Nanobody variants against ribosomal protein uL4

The target is large ribosomal subunit protein uL4 from Campylobacter curvus.

Target sequence: MSKILVLNDKFENSGELELPASYAEVNPHNLYLYVKSYLAGMRANTAHTKSRAYVSGGGKKPWRQKGRGGARAGSTRTNVWVGGAVAFGPTNEKNYFQKVNKKQKRLALECALAQKAEAGKLFAVDSLAVESGKTKDAAKIIEALNLRDALIVKDLLDDKTLLAFRNMANCYVVDASEVNAYLVSVFSSVIVEKAVLQTITKEG

Starting nanobody, numbered sequentially along the chain: QLQLVESGGGLVQAGGSMRLSCAASGTGPIILMGWHRQAPGKQRELVAKIELFVPEYDDSVKGRFTISRDNTKNTVYLQMNSLKVEDTAVYYCAAVIFLRRDEAYWGQGTQVTVSS

All structures and binding effects here are computed, not measured, and may be mistaken.

Mutant 1. The F53I, L99H variant, modelled in complex with the target, is seemingly a stronger binder than the start and becomes the working design. In CDR2, I53 keeps phenylalanine's contacts with target L31, Y32 and V35. In CDR3, H99 leaves target Y172 for A169, N170 and F187, and hydrogen-bonds to the A169 and C171 backbone. These bonds may help, though neither replacement is tested alone.

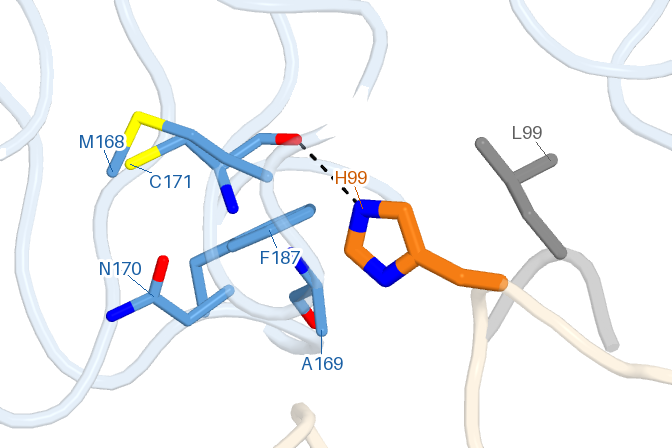
L99H beside target A169, C171 and F187, with the old binder laid onto the new pose, the old side chain gray, the new one orange and target residues blue. The close-ups each come from a single predicted structure, whose polar contacts are dashed; some don't hold up in repeat predictions, and the text doesn't count them.

Mutant 2. The L32E, V96A, H99F form of the binder is predicted to grip less tightly than the working design, which stays. Binder F99 gains packing, including on target Y172, but lacks histidine's hydrogen bonds. Binder A96 only grazes target F88, where valine packed, and E32 brings a charge beside that ring. Poorer nonpolar cover for F88 is one plausible cost.

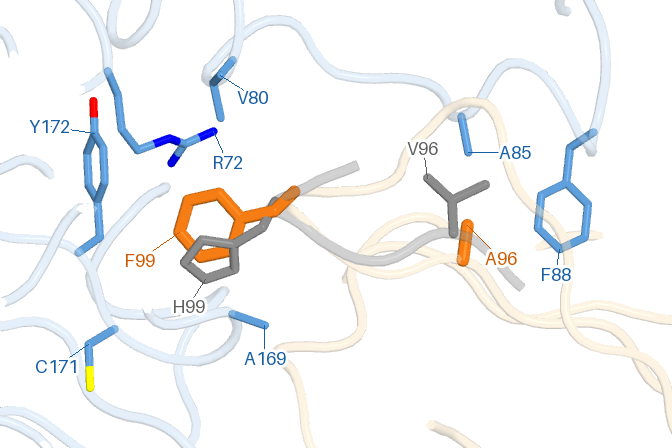
H99F and V96A with target F88, A169, C171 and Y172.

Mutant 3. The sequence containing G28M, L52Y and F98N is predicted to bind far more loosely and is dropped. In the working design, L52 rests on target V35, Y182, S185 and V186, and F98 on target Y172, L183, V186 and F187. Tyrosine could crowd the first site and asparagine underfill the second, but the mutant cannot be placed reliably enough to tell.

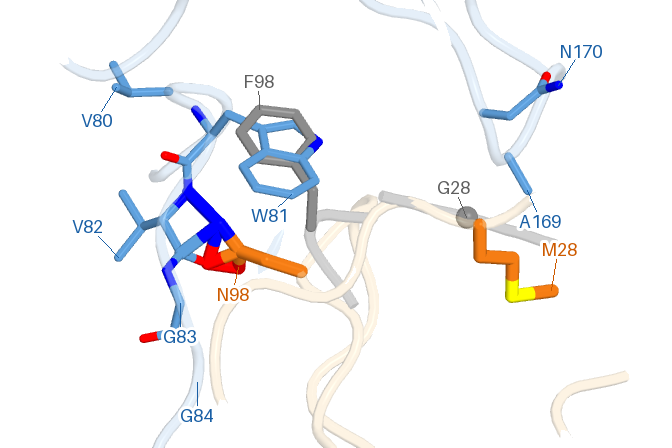
F98N and G28M with target W81, G84, A169 and N170.

Mutant 4. The T27W, D58N, A95Y variant is seemingly no different as a binder when modelled, and is not kept. The old residues touch the target lightly at most, as do their replacements. That may explain the tolerance, even though the pose shifts.

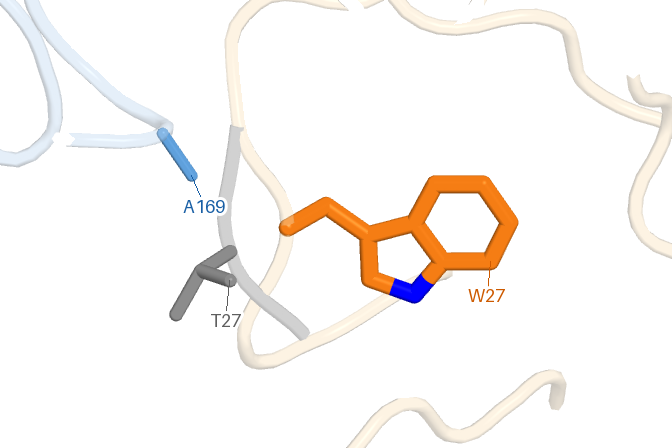
T27W with target A169.

Mutant 5. The F98I, H99Y form is predicted to grip far less tightly and is rejected. Binder I98 keeps target V186 but exchanges Y172, L183 and F187 for V80 and W81, while binder Y99 loses histidine's bonds to the target backbone. Isoleucine probably cannot fill the site as a flat ring does, although either replacement could be responsible.

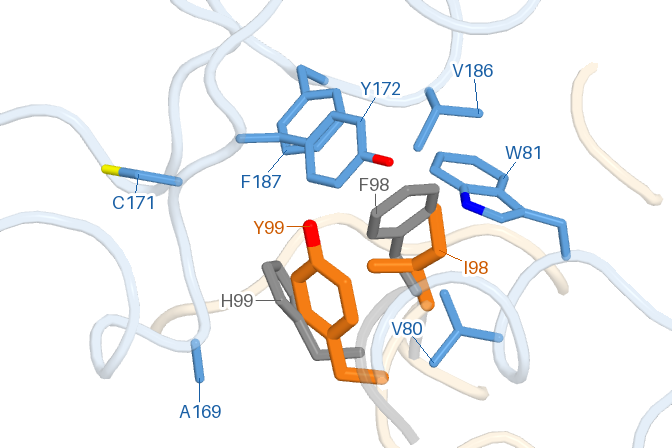
F98I and H99Y with target V80, W81, A169 and V186.

Mutant 6. The sequence containing I53Y and A94W is expected to bind with roughly unchanged tightness, so the working design stands. Binder Y53 adds hydrogen bonds to target Q115 and S185. The bulky W94 meets target R64 instead of F88, and in the shifted pose binder L32 and H36 also leave F88. Gains and losses may cancel.

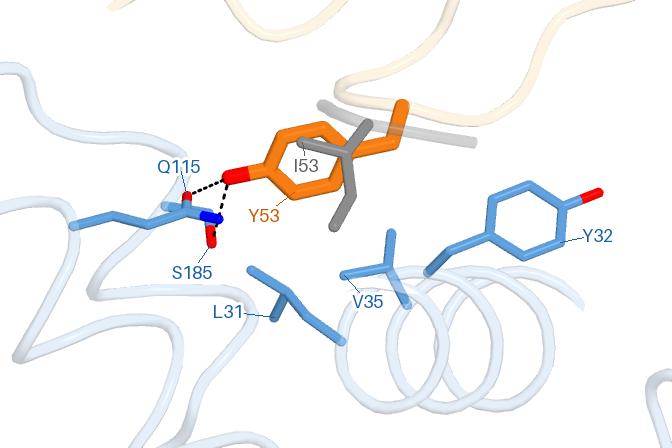
I53Y with target L31, V35, Q115 and S185.

Mutant 7. The L52V, I53F, R101P variant, modelled with the target, seems a slightly stronger binder and becomes the working design. Binder V52 keeps target V35 and Y182 but loses S185 and V186, and F53 has the same partners as isoleucine. Binder P101, with no backbone NH, lacks arginine's main-chain bond to target G84. Binder D59 newly meets target N92, but the contacts do not readily explain the gain.

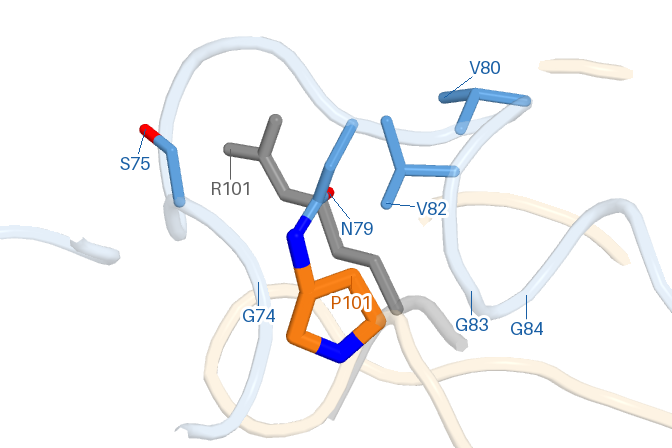
R101P with target V82, G83 and G84.

Mutant 8. The P29K, V54M, P101Q form is predicted to grip far less tightly and is discarded. Binder K29 adds a salt bridge to target D149, Q101 restores the backbone bond to target G84, and M54 keeps valine's partners. However, the pose moves, taking binder I31 off target V186 and binder V52 off target V35. Removing the prolines may loosen the loops more than the new bonds repay.

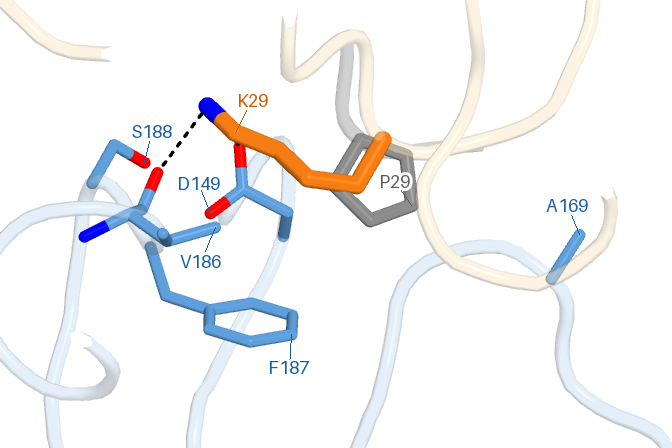
P29K with target D149, A169 and V186, the old binder laid onto the new pose.

Mutant 9. The sequence containing L32E, F53I and H99F is computed to bind about as tightly and is not adopted. Binder I53 keeps the same partners, while F99 gives up hydrogen bonds and reaches target T76 and Y172. Binder E32 bonds to target Y54 in a shifted pose that takes binder H36, L46 and K49 off target F88. The even result could hide opposing effects.

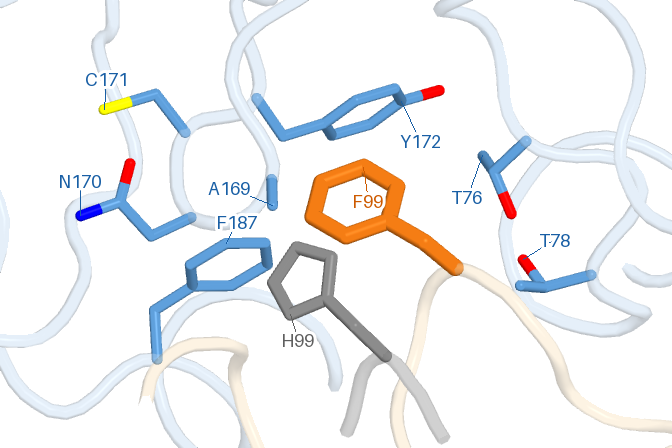
H99F with target T76, A169, N170 and Y172.

Mutant 10. The modelled L32E, F53I, A104V variant seems no different as a binder, leaving the working design in place. Binder I53 again preserves its contacts, and V104, like alanine, only brushes the target. Binder E32 and H36 move from target F88 to W81 as the pose shifts, so new contacts may be compensating for lost ones.

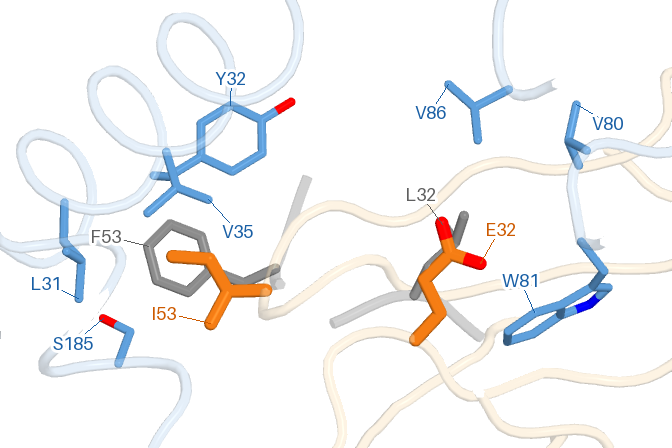
F53I and L32E with target L31, Y32, V35 and W81.

Mutant 11. The G28L, P29A, P101R form is predicted to grip about as tightly and is set aside. Binder L28 swaps a backbone bond to target R148 for packing on A169, and binder R101 stays marginal. Binder A29 retains target D149 and F187 but not V186. Although the pose shifts, neither proline appears indispensable, which weakens loop stiffness as the explanation for mutant 8.

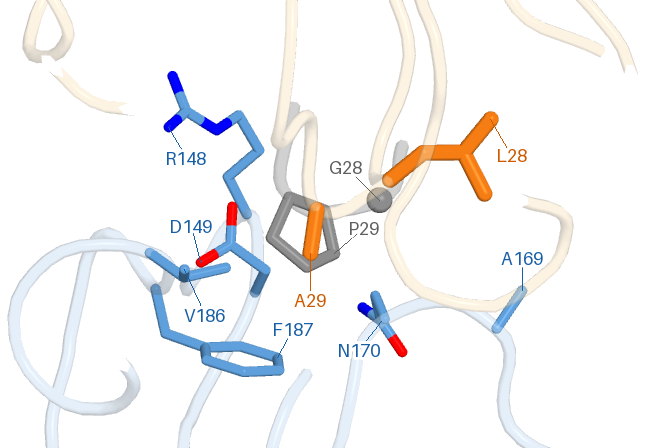
P29A and G28L with target R148, D149, A169 and F187.

Mutant 12. The sequence containing G28S, F53I and H99F is predicted to bind more tightly and becomes the working design. Binder S28 hydrogen-bonds to the target A169 backbone, where glycine bonded to R148, and binder T27 and P29 gain contact with target N170. Binder F99 lies across target A169 to Y172, while I53 holds target L31 and V35. Mutant 9 shares F53I and H99F, so the advantage over it comes from adding S28, keeping L32, or both.

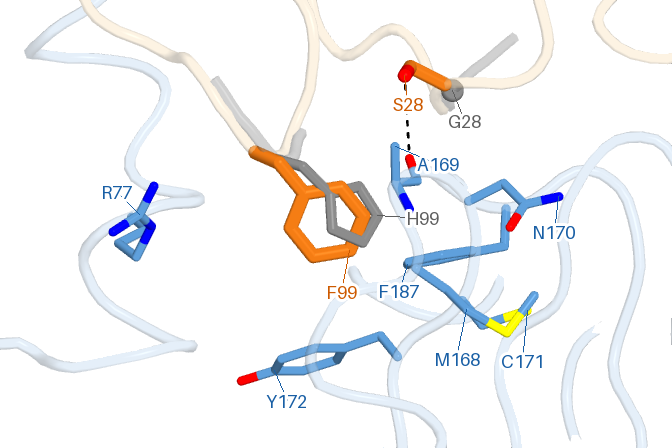
H99F and G28S with target A169, N170, C171 and Y172.

Mutant 13. The P29N, V54Y, E56Q variant, modelled in the complex, is seemingly a far weaker binder and is dropped. Binder N29 loses packing on target N170, Y54 loses target V35, and Q56 lacks glutamate's hydrogen bond to target T91. The pose shifts and binder S28 loses its bond too. Tyrosine may be too large against the target helix, but its share cannot be separated.

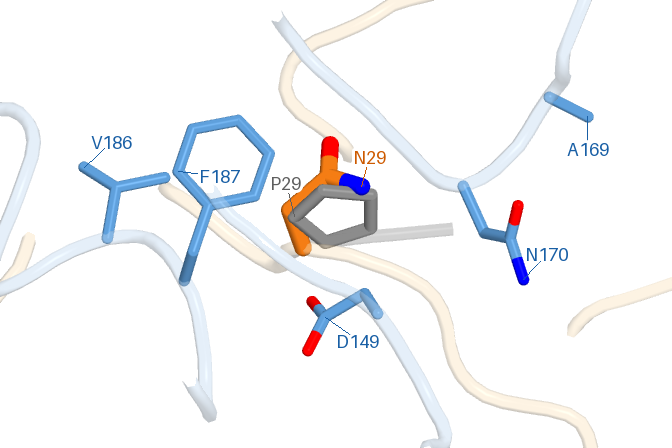
P29N with target D149, N170 and F187.

Mutant 14. The G26Y, I30V form is expected to grip less tightly and is not kept. Neither position makes much contact before or after, yet the pose shifts and binder T27 and P29 lose target N170. The cost may be indirect, through the shape of CDR1.

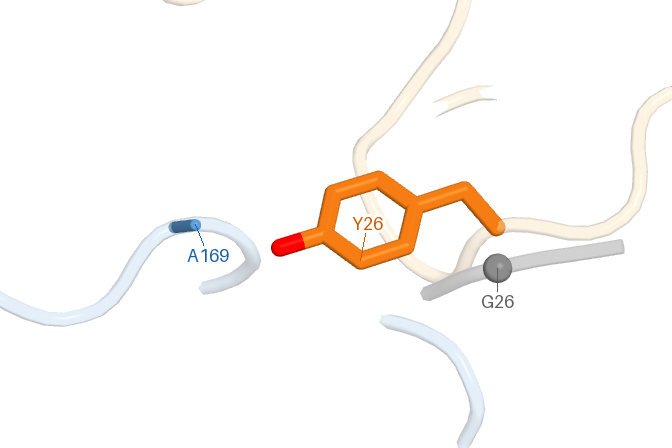
G26Y with target A169.

Mutant 15. The sequence containing S28I, V54F and F98P is predicted to bind far more loosely and is rejected. Binder I28 loses serine's bond to target A169, F54 slips off target V35, K36 and L39, and P98 retains only target V186. The salt bridge from binder E51 to target R43 also breaks as the pose moves. With several sites disturbed, no single replacement takes the blame.

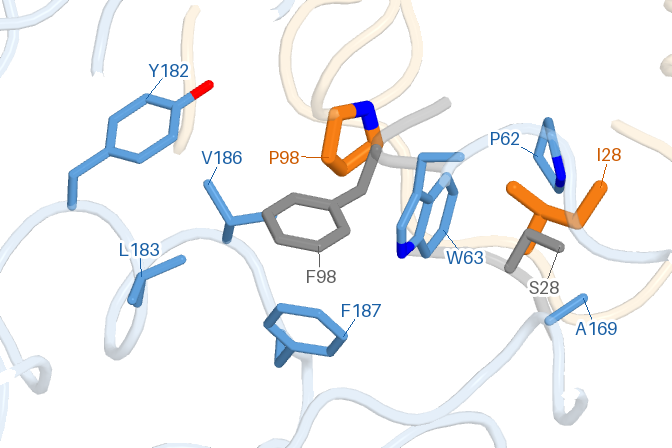
F98P and S28I with target P62, W63, A169 and V186.

Mutant 16. The S28T, I31Y, R100D variant seems no different in modelled binding, and the working design stays. Binder T28 keeps a hydroxyl and the bond to target A169, suggesting that threonine can stand in for serine. Binder Y31 moves from target V186 to W81, and the charge reversal at 100 falls where there is little contact.

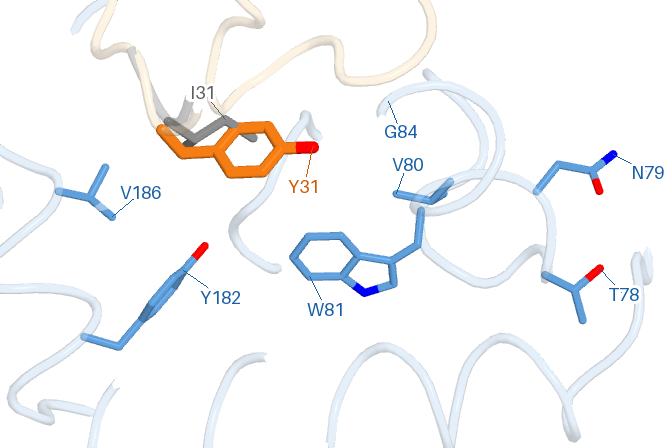
I31Y with target W81, Y182 and V186.

Mutant 17. The L32E, I53L, F99P form is predicted to grip less tightly and is discarded. Binder L53 adds target Y32, but E32 leaves target F88 and P99 leaves target A169 to Y172, neither finding a steady partner in the shifted pose. The lost packing probably outweighs the gain.

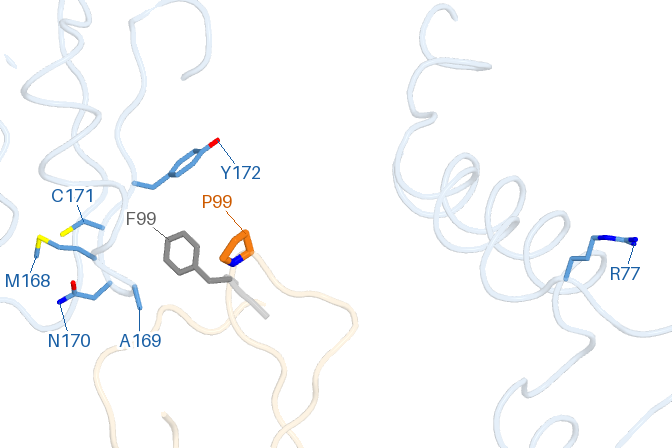
F99P with target A169, N170, C171 and Y172.

The best design overall is mutant 12, which carries G28S, L52V, F53I, L99F and R101P relative to the start. It is predicted to bind far better than the start, with a confidently modelled interface.

Final sequence: QLQLVESGGGLVQAGGSMRLSCAASGTSPIILMGWHRQAPGKQRELVAKIEVIVPEYDDSVKGRFTISRDNTKNTVYLQMNSLKVEDTAVYYCAAVIFFRPDEAYWGQGTQVTVSS

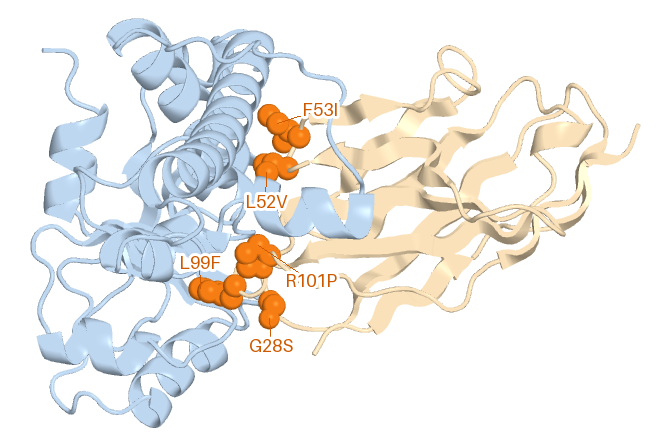
The final complex, with the target pale blue, the binder pale orange and side chains that differ from the start as orange spheres.

The predictions favor nonpolar cover on three parts of this target. Target Y172, L183, V186 and F187 take the ring of binder F98, and every mutant replacing it fares far worse, though always with other replacements present. Beside it, binder 99 can use phenylalanine for packing or histidine for bonds to the target backbone. The target helix from L31 to L39 suits aliphatic residues at binder 52 and 54, with isoleucine or phenylalanine at 53. Target F88 is surrounded by binder L32, H36, L46, K49, A94 and V96. Some poses give it up without a predicted penalty, but none of those improves.

Around these patches, the favored design has a small hydroxyl residue at 28 for the target A169 backbone, compact P29 against target D149 and F187, and glutamates at 51 and 56 for target R43 and T91. On the evidence of combined replacements, the predictions argue against losing the ring at binder 98, enlarging 54, putting lysine or asparagine at 29, or placing proline at 99, and no mutant with glutamate at 32 comes out ahead.